# Binding the Trp-centred face of a PLAT domain protein

This site on a PLAT domain-containing protein posed a mixed chemical problem. Tryptophan, tyrosine and histidine rings lay among acidic and basic side chains, so a binder had to cover aromatic surface while accommodating charges of both signs.

Target sequence: MAIEWSTHVNTDFYGQDGDYKDNTEKVEFKSGREIEYLKNSLPKKKHTVNLWLKDTGTAKVDGKTEFQHFLDWYETTAKSGTVPCNLTDIITGSGTKQYKVKVTGWTGLRHKEVSLELTEA

Starting minibinder, 89 residues: SELEEEAERGIDRILDKMDVSPRERRQIKRMLMILFRLMKEDREEDGVSLEELRRIGDEFIDRMNVKGFKKNPRRYAEEFMALVEELLQ

Here is the predicted structure of the unmutated complex.
């Protein structure tokens, strides 16, 4: 059963690398002829994204910052990335897809830049 | 909002100077629009000084990982922060 993203945490993901590029690879023959080949066999199902979350003492909802809300949701609801989550399709920007969300790190003080791996479920 | 629309126009002017692909342009623009909204919130809601906003901006921009942006990050960071200071006085 898929879960929903926290209502206290924004979804303005950025740094997406899921756009398909021309995967054709040209191969030269001895005659100098080139044939285009597909470089990659399958579309990416994993996407690396970042998200900026507020972590200031003046920006709290229910006594928690946006970053604290995210960590609580991640640990308790998303089960640290084991439960698929409904999100807008990050490639198209419309429609819904299910992603397992895994935190790979964060940095920063007032604004945490959280690194995420989104795996299509 | 009118302020975000002005920021968008300013960011587009900065992007017009970059030698980037259309895909890179969209990525950079999205990042800068997000950063502007965060700074606007910091300024309006938390009273964050312009000096501190500059530190925040430097941190975000140092971490941008888009090829075209990294060619001349100091120039673009200076132009963006000048825009921020103009709009968020």

Nothing was tested at the bench, and all structures and binding outcomes here were computed predictions. The binder's second helix crossed the target's loop from Asp12 to Asp19 and continued past Trp52, Lys54 and Arg110, while its third helix lay against target Trp52 and Thr107. A script chose the mutations, and each mutant was compared with its parent, the best design up to that point.

## Helix 2 and the target's loops

The first mutant changed binder Ile34 to Leu, midway along helix 2, where isoleucine rested against target Asp12 and Tyr14. Against the parent, it was predicted to tie on binding and was not kept. Leucine touched the same residues, suggesting that either isomer could cover the patch in this setting.

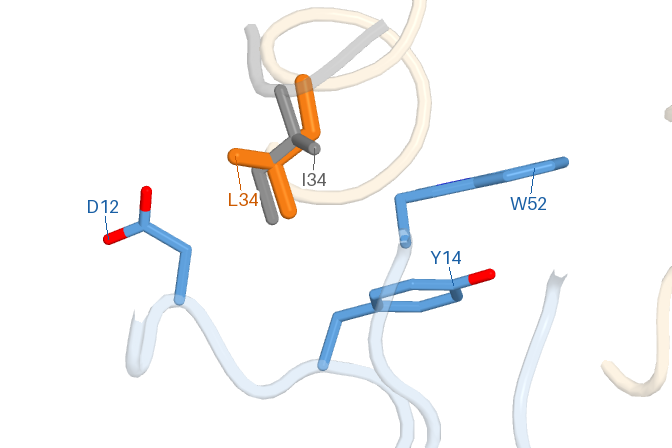
Ile34 to Leu, with the old side chain in gray, the new one in orange, and target Asp12, Tyr14 and Trp52 in blue. Throughout, dashed lines are the polar contacts of just the one model drawn; the description keeps to bonds found in a majority of the models.

Binder Asp46 to Ser, at the end of helix 2, replaced a residue that hydrogen-bonded to target Thr58 and formed a salt bridge with Arg110. This mutant's predicted binding fell far below the parent's. It could not be placed reliably on the target, plausibly because a short, neutral serine could not stand in for a carboxylate beside arginine.

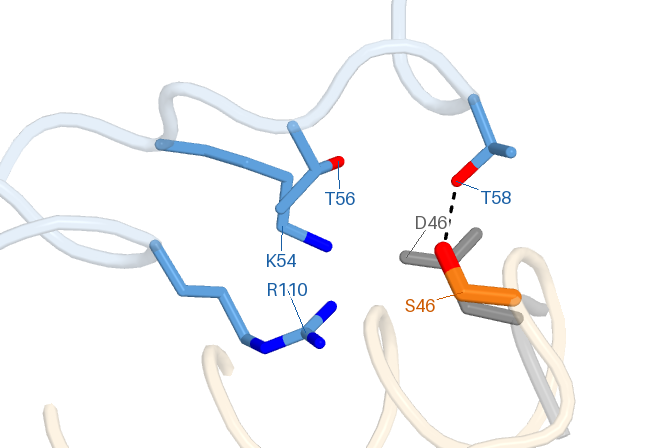
Asp46 to Ser, near target Lys54, Thr58 and Arg110.

Binder Arg23 to Asn and Ile34 to Met came together in helix 2. The arginine had paired with target Asp19, and the isoleucine had covered target Asp12 and Tyr14. The computed verdict was an impaired binder. No dependable binding geometry emerged, and either the missing charge or the more flexible methionine could have been responsible.

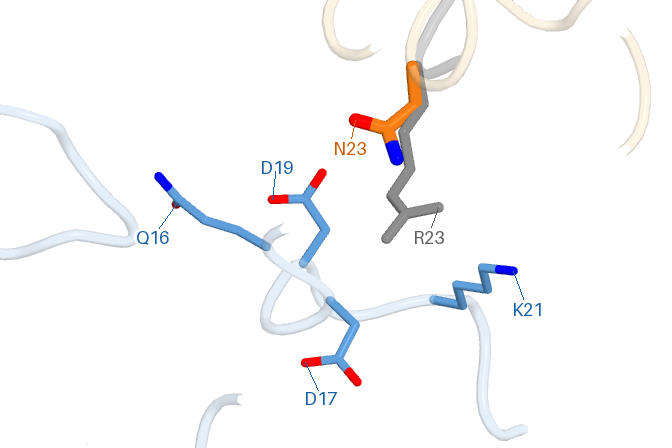
Arg23 to Asn, overlaid on the parent's pose beside target Gln16, Asp17 and Asp19.

## The aromatic centre

Binder Val48 to Tyr, in the loop after helix 2, was combined with Arg63 to Met in helix 3. The valine had only grazed target Arg110, whereas the arginine lay on target Trp52 and Thr107 and paired with Glu113. Relative to the parent, the predicted binding outcome was a loss. The mutant's placement was uncertain, leaving both the lost charge and the bulkier loop as possible causes.

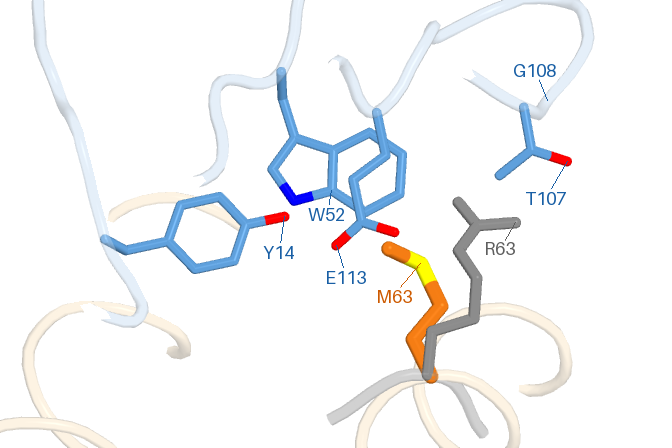
Arg63 to Met, overlaid on the parent's pose beside target Trp52, Thr107 and Glu113.

The next mutant joined binder Leu35 to Val in helix 2 with Phe60 to Asn in helix 3. The leucine had made no lasting target contact, and the phenylalanine had leaned on target Trp52. The pair made for a better predicted binder and became the parent.

Both new residues touched target Trp52, and the asparagine hydrogen-bonded to His111. Binder Leu38 and Ile56 also reached target Lys54 and Arg110, respectively, although binder Arg63 lost its salt bridge. Smaller side chains may have let the helices settle closer, but neither mutation could be credited alone.

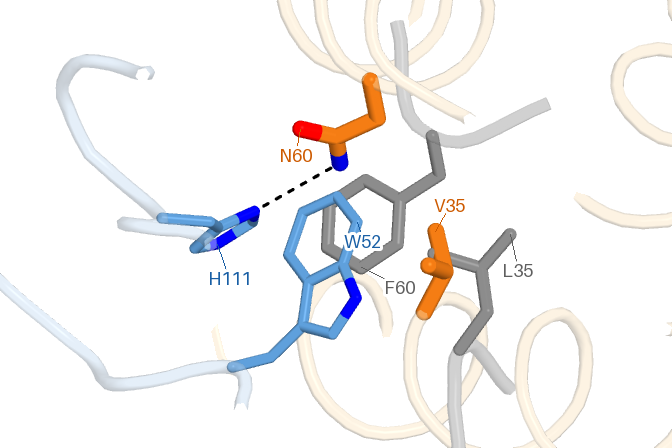
Phe60 to Asn and Leu35 to Val, beside target Trp52 and His111.

Binder Ile34 to Leu was tried again on this parent, where the isoleucine touched target Trp52 as well as Asp12 and Tyr14. This time it was predicted to lose on binding. Leucine kept target Asp12 and Trp52 but let go of Tyr14, which it had retained in the earlier mutant. The acceptable shape here apparently depended on the surrounding packing.

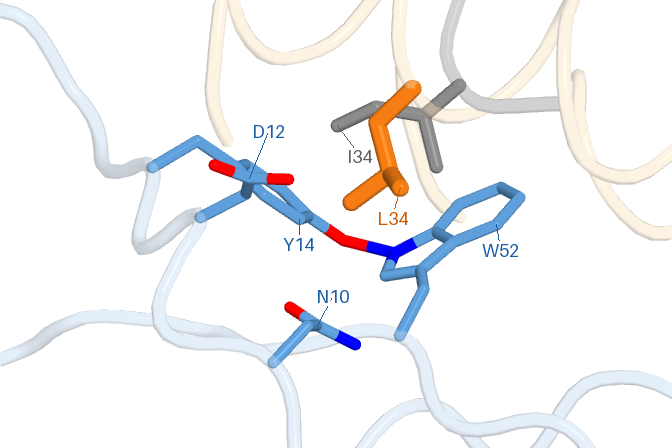
Ile34 to Leu, among target Asn10, Asp12, Tyr14 and Trp52.

## The basic patch at target Lys54 and Arg110

Binder Glu41 to Val in helix 2 accompanied Ile56 to Arg in helix 3. The glutamate had formed a salt bridge with target Lys54, and the isoleucine had rested against target Arg110. In modelled binding, the mutant underperformed the parent by a wide margin. No convincing complex was obtained, perhaps because removing an acid and adding a base both opposed this positive patch.

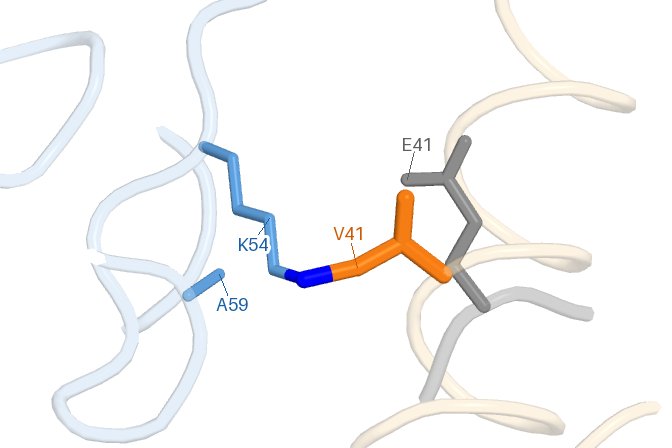
Glu41 to Val, near target Lys54 and Ala59.

Binder Asp46 to Leu put a hydrocarbon in place of the partner of target Thr58 and Arg110. The prediction marked this as an impaired binder. Leucine touched target Ala59 instead, and the binder shifted, losing some packing on target Trp52 and His111. A nonpolar contact seemed a poor trade for the carboxylate.

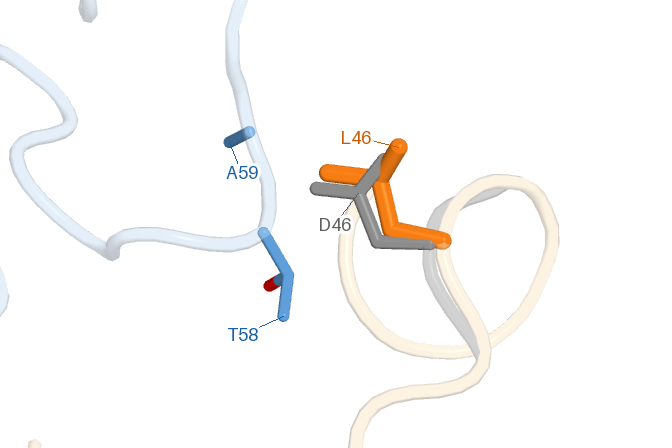
Asp46 to Leu near target Thr58 and Ala59, with the parent overlaid on the new pose.

Binder Asp46 to Arg reversed the charge facing the same target residues, Thr58 and Arg110. Compared with the parent, the computed result for binding was a loss. Arginine also settled against target Ala59, and the nearby salt bridges rearranged. With serine, leucine and arginine all falling short, negative charge was the likely requirement.

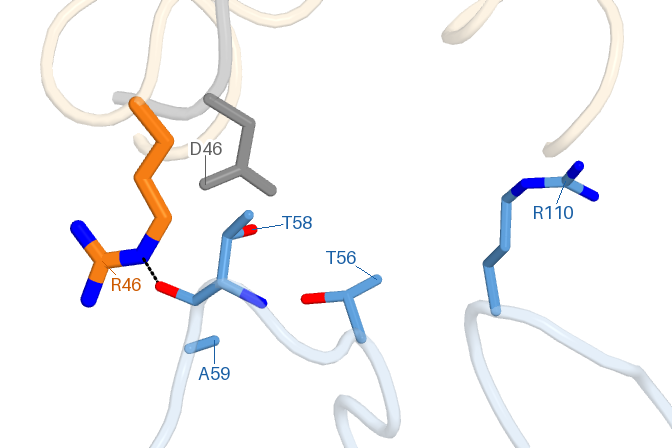
Asp46 to Arg, near target Thr58, Ala59 and Arg110.

## Polar contacts on both flanks

Binder Arg30 to Tyr and Asp42 to Asn altered two parts of helix 2. The arginine had paired with target Asp12, hydrogen-bonded to the Phe13 backbone and touched Tyr14, while the aspartate had engaged target Arg110 and His111. Together they made for a much worse predicted binder. Its position was unresolved, and although both mutations removed a salt-bridging charge, their effects could not be separated.

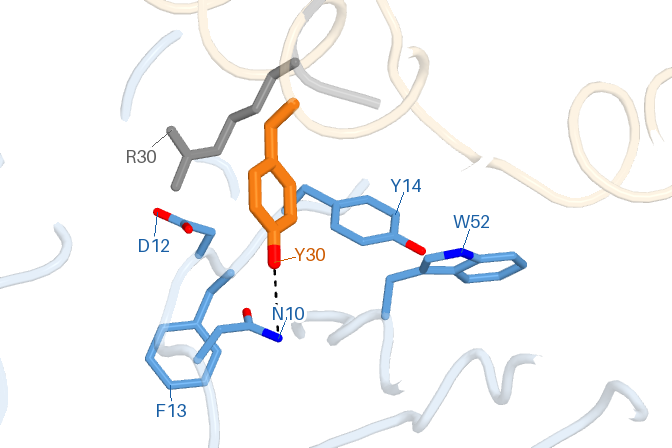
Arg30 to Tyr, beside target Asp12, Phe13 and Tyr14.

Binder Arg23 to Lys came with Val35 to Gln, both in helix 2. In this parent the arginine hydrogen-bonded to the backbone of target Gln16, and the valine touched target Trp52. The mutant was expected to tie with the parent on binding and was not carried forward. Lysine found no stable partner, while glutamine still lay against the tryptophan, suggesting some latitude at both positions.

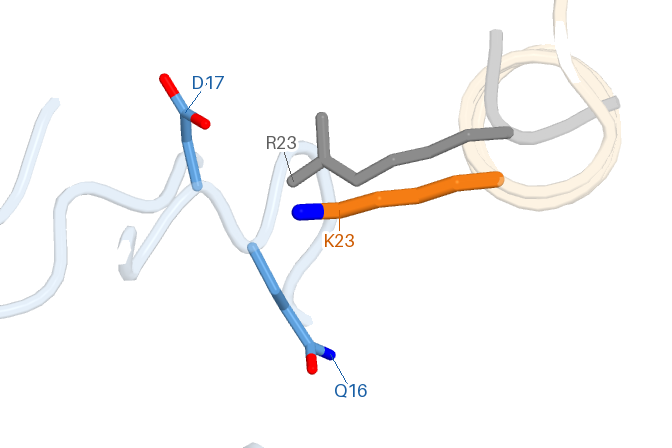
Arg23 to Lys, near target Gln16 and Asp17.

Binder Arg23 to Glu and Asp46 to Leu changed opposite ends of helix 2, which had held the target's Gln16 backbone at one end and its Thr58 and Arg110 at the other. Predicted binding trailed the parent's by a long way. No trustworthy arrangement was found. Since the leucine alone had cost less, the glutamate probably added harm, perhaps through repulsion from target Asp19 and Asp22.

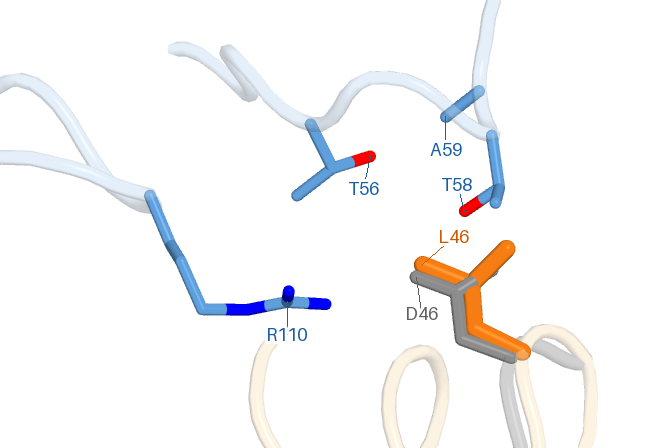
Asp46 to Leu, overlaid on the parent's pose beside target Thr58, Ala59 and Arg110.

Binder Asp42 to Pro replaced a helix 2 residue that paired with target Arg110 and hydrogen-bonded to His111. The modelled verdict was a severely impaired binder. Its contacts could not be assigned with confidence. Proline lacks both the carboxylate and a backbone NH, so it may have distorted the helix as well as removing polar contacts.

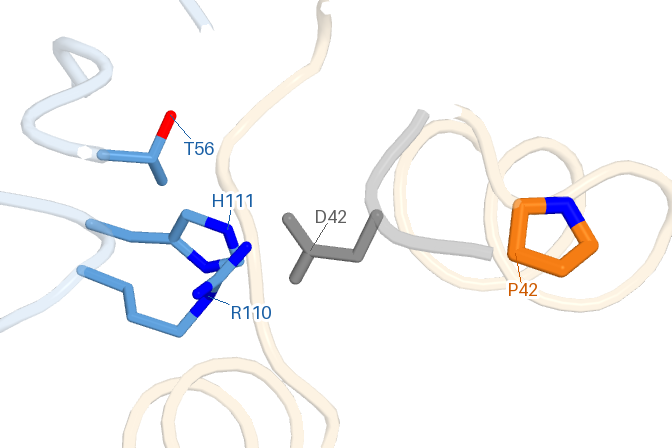
Asp42 to Pro, overlaid on the parent's pose beside target Thr56, Arg110 and His111.

## Over the target's strands

Binder Ile56 to Thr and Arg63 to Glu both fell in helix 3, where the isoleucine touched target Arg110 and the arginine lay over target Thr107 and Gly108. Set against the parent, the expected outcome was a loss of binding. Threonine only brushed target Arg110 and His111, and glutamate kept just Thr107. Thinner packing along this helix may have explained the result.

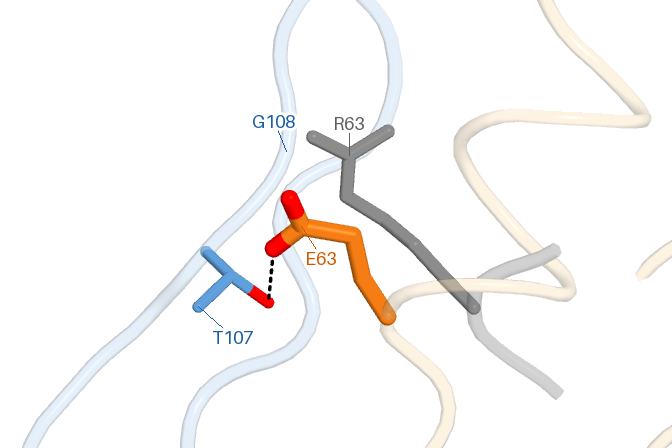
Arg63 to Glu, beside target Thr107 and Gly108.

Binder Leu38 to Ile moved the branch point of a helix 2 side chain nestled among target Trp52, Lys54 and His111. It made for a far better predicted binder and became the parent.

Isoleucine kept target Trp52 and Lys54 but left His111. Binder Arg37 took over from Arg30 in pairing with target Asp12, and binder Asp46 gained a salt bridge to target Lys54 and a backbone hydrogen bond to Thr58. Branching nearer the backbone may have seated the helix more favorably, though contacts were also lost, and the exchange did not fully explain so large a gain.

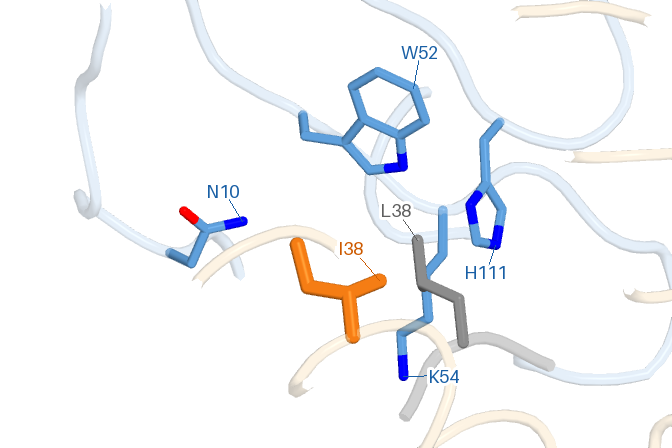
Leu38 to Ile, among target Asn10, Trp52, Lys54 and His111.

Binder Glu41 to Asp shortened the helix 2 acid that paired with target Lys54. Against the new parent, it was predicted to lose heavily on binding. Aspartate kept the salt bridge and pressed against the lysine, while binder Asp46 lost its backbone hydrogen bond to target Thr58. The shorter reach or aspartate's weaker helix preference may have mattered, but the contacts alone did not account for the size of the drop.

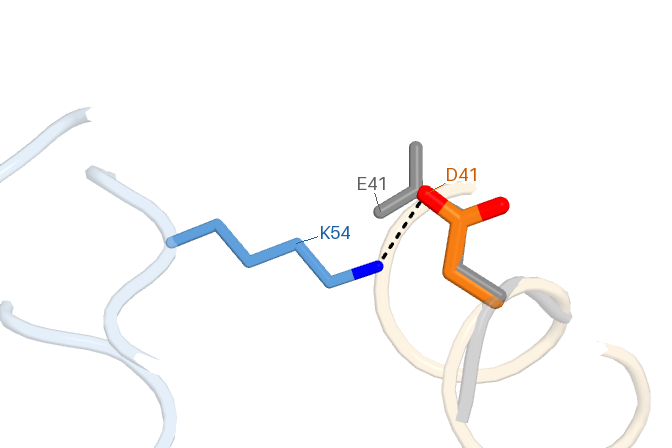
Glu41 to Asp beside target Lys54, with the parent overlaid on the new pose.

## The whole interface

The best design carried Leu35 to Val, Leu38 to Ile and Phe60 to Asn. It was predicted to bind far better than the start, with a confidently modelled interface.

Best sequence: SELEEEAERGIDRILDKMDVSPRERRQIKRMLMIVFRIMKEDREEDGVSLEELRRIGDENIDRMNVKGFKKNPRRYAEEFMALVEELLQ

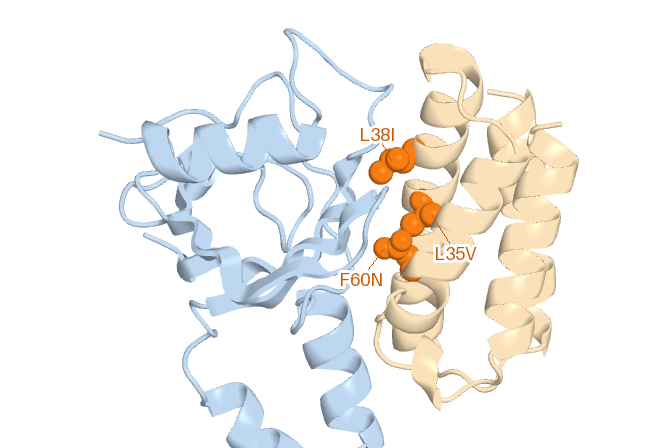
The final complex, with the target in pale blue, the binder in pale orange and the side chains changed from the start as orange spheres.

The predictions favored compact side chains over the target's aromatic centre: binder Ile38 on target Trp52 and Lys54, binder Ile34 on target Asp12 and Tyr14, and the binder's Val35 and Asn60, introduced together, beside the tryptophan. Toward the basic patch they favored acids, most clearly binder Asp46 and the full length of Glu41. Support for binder Asp42, Arg30, Ile56 and Arg63 was less direct, coming from double mutants or a proline.

They disfavored neutral or positive residues at binder position 46, proline at 42 and probably an acid at 23. Even conservative swaps called for care, since moving a branch at 38 or dropping a methylene at 41 changed predicted binding greatly.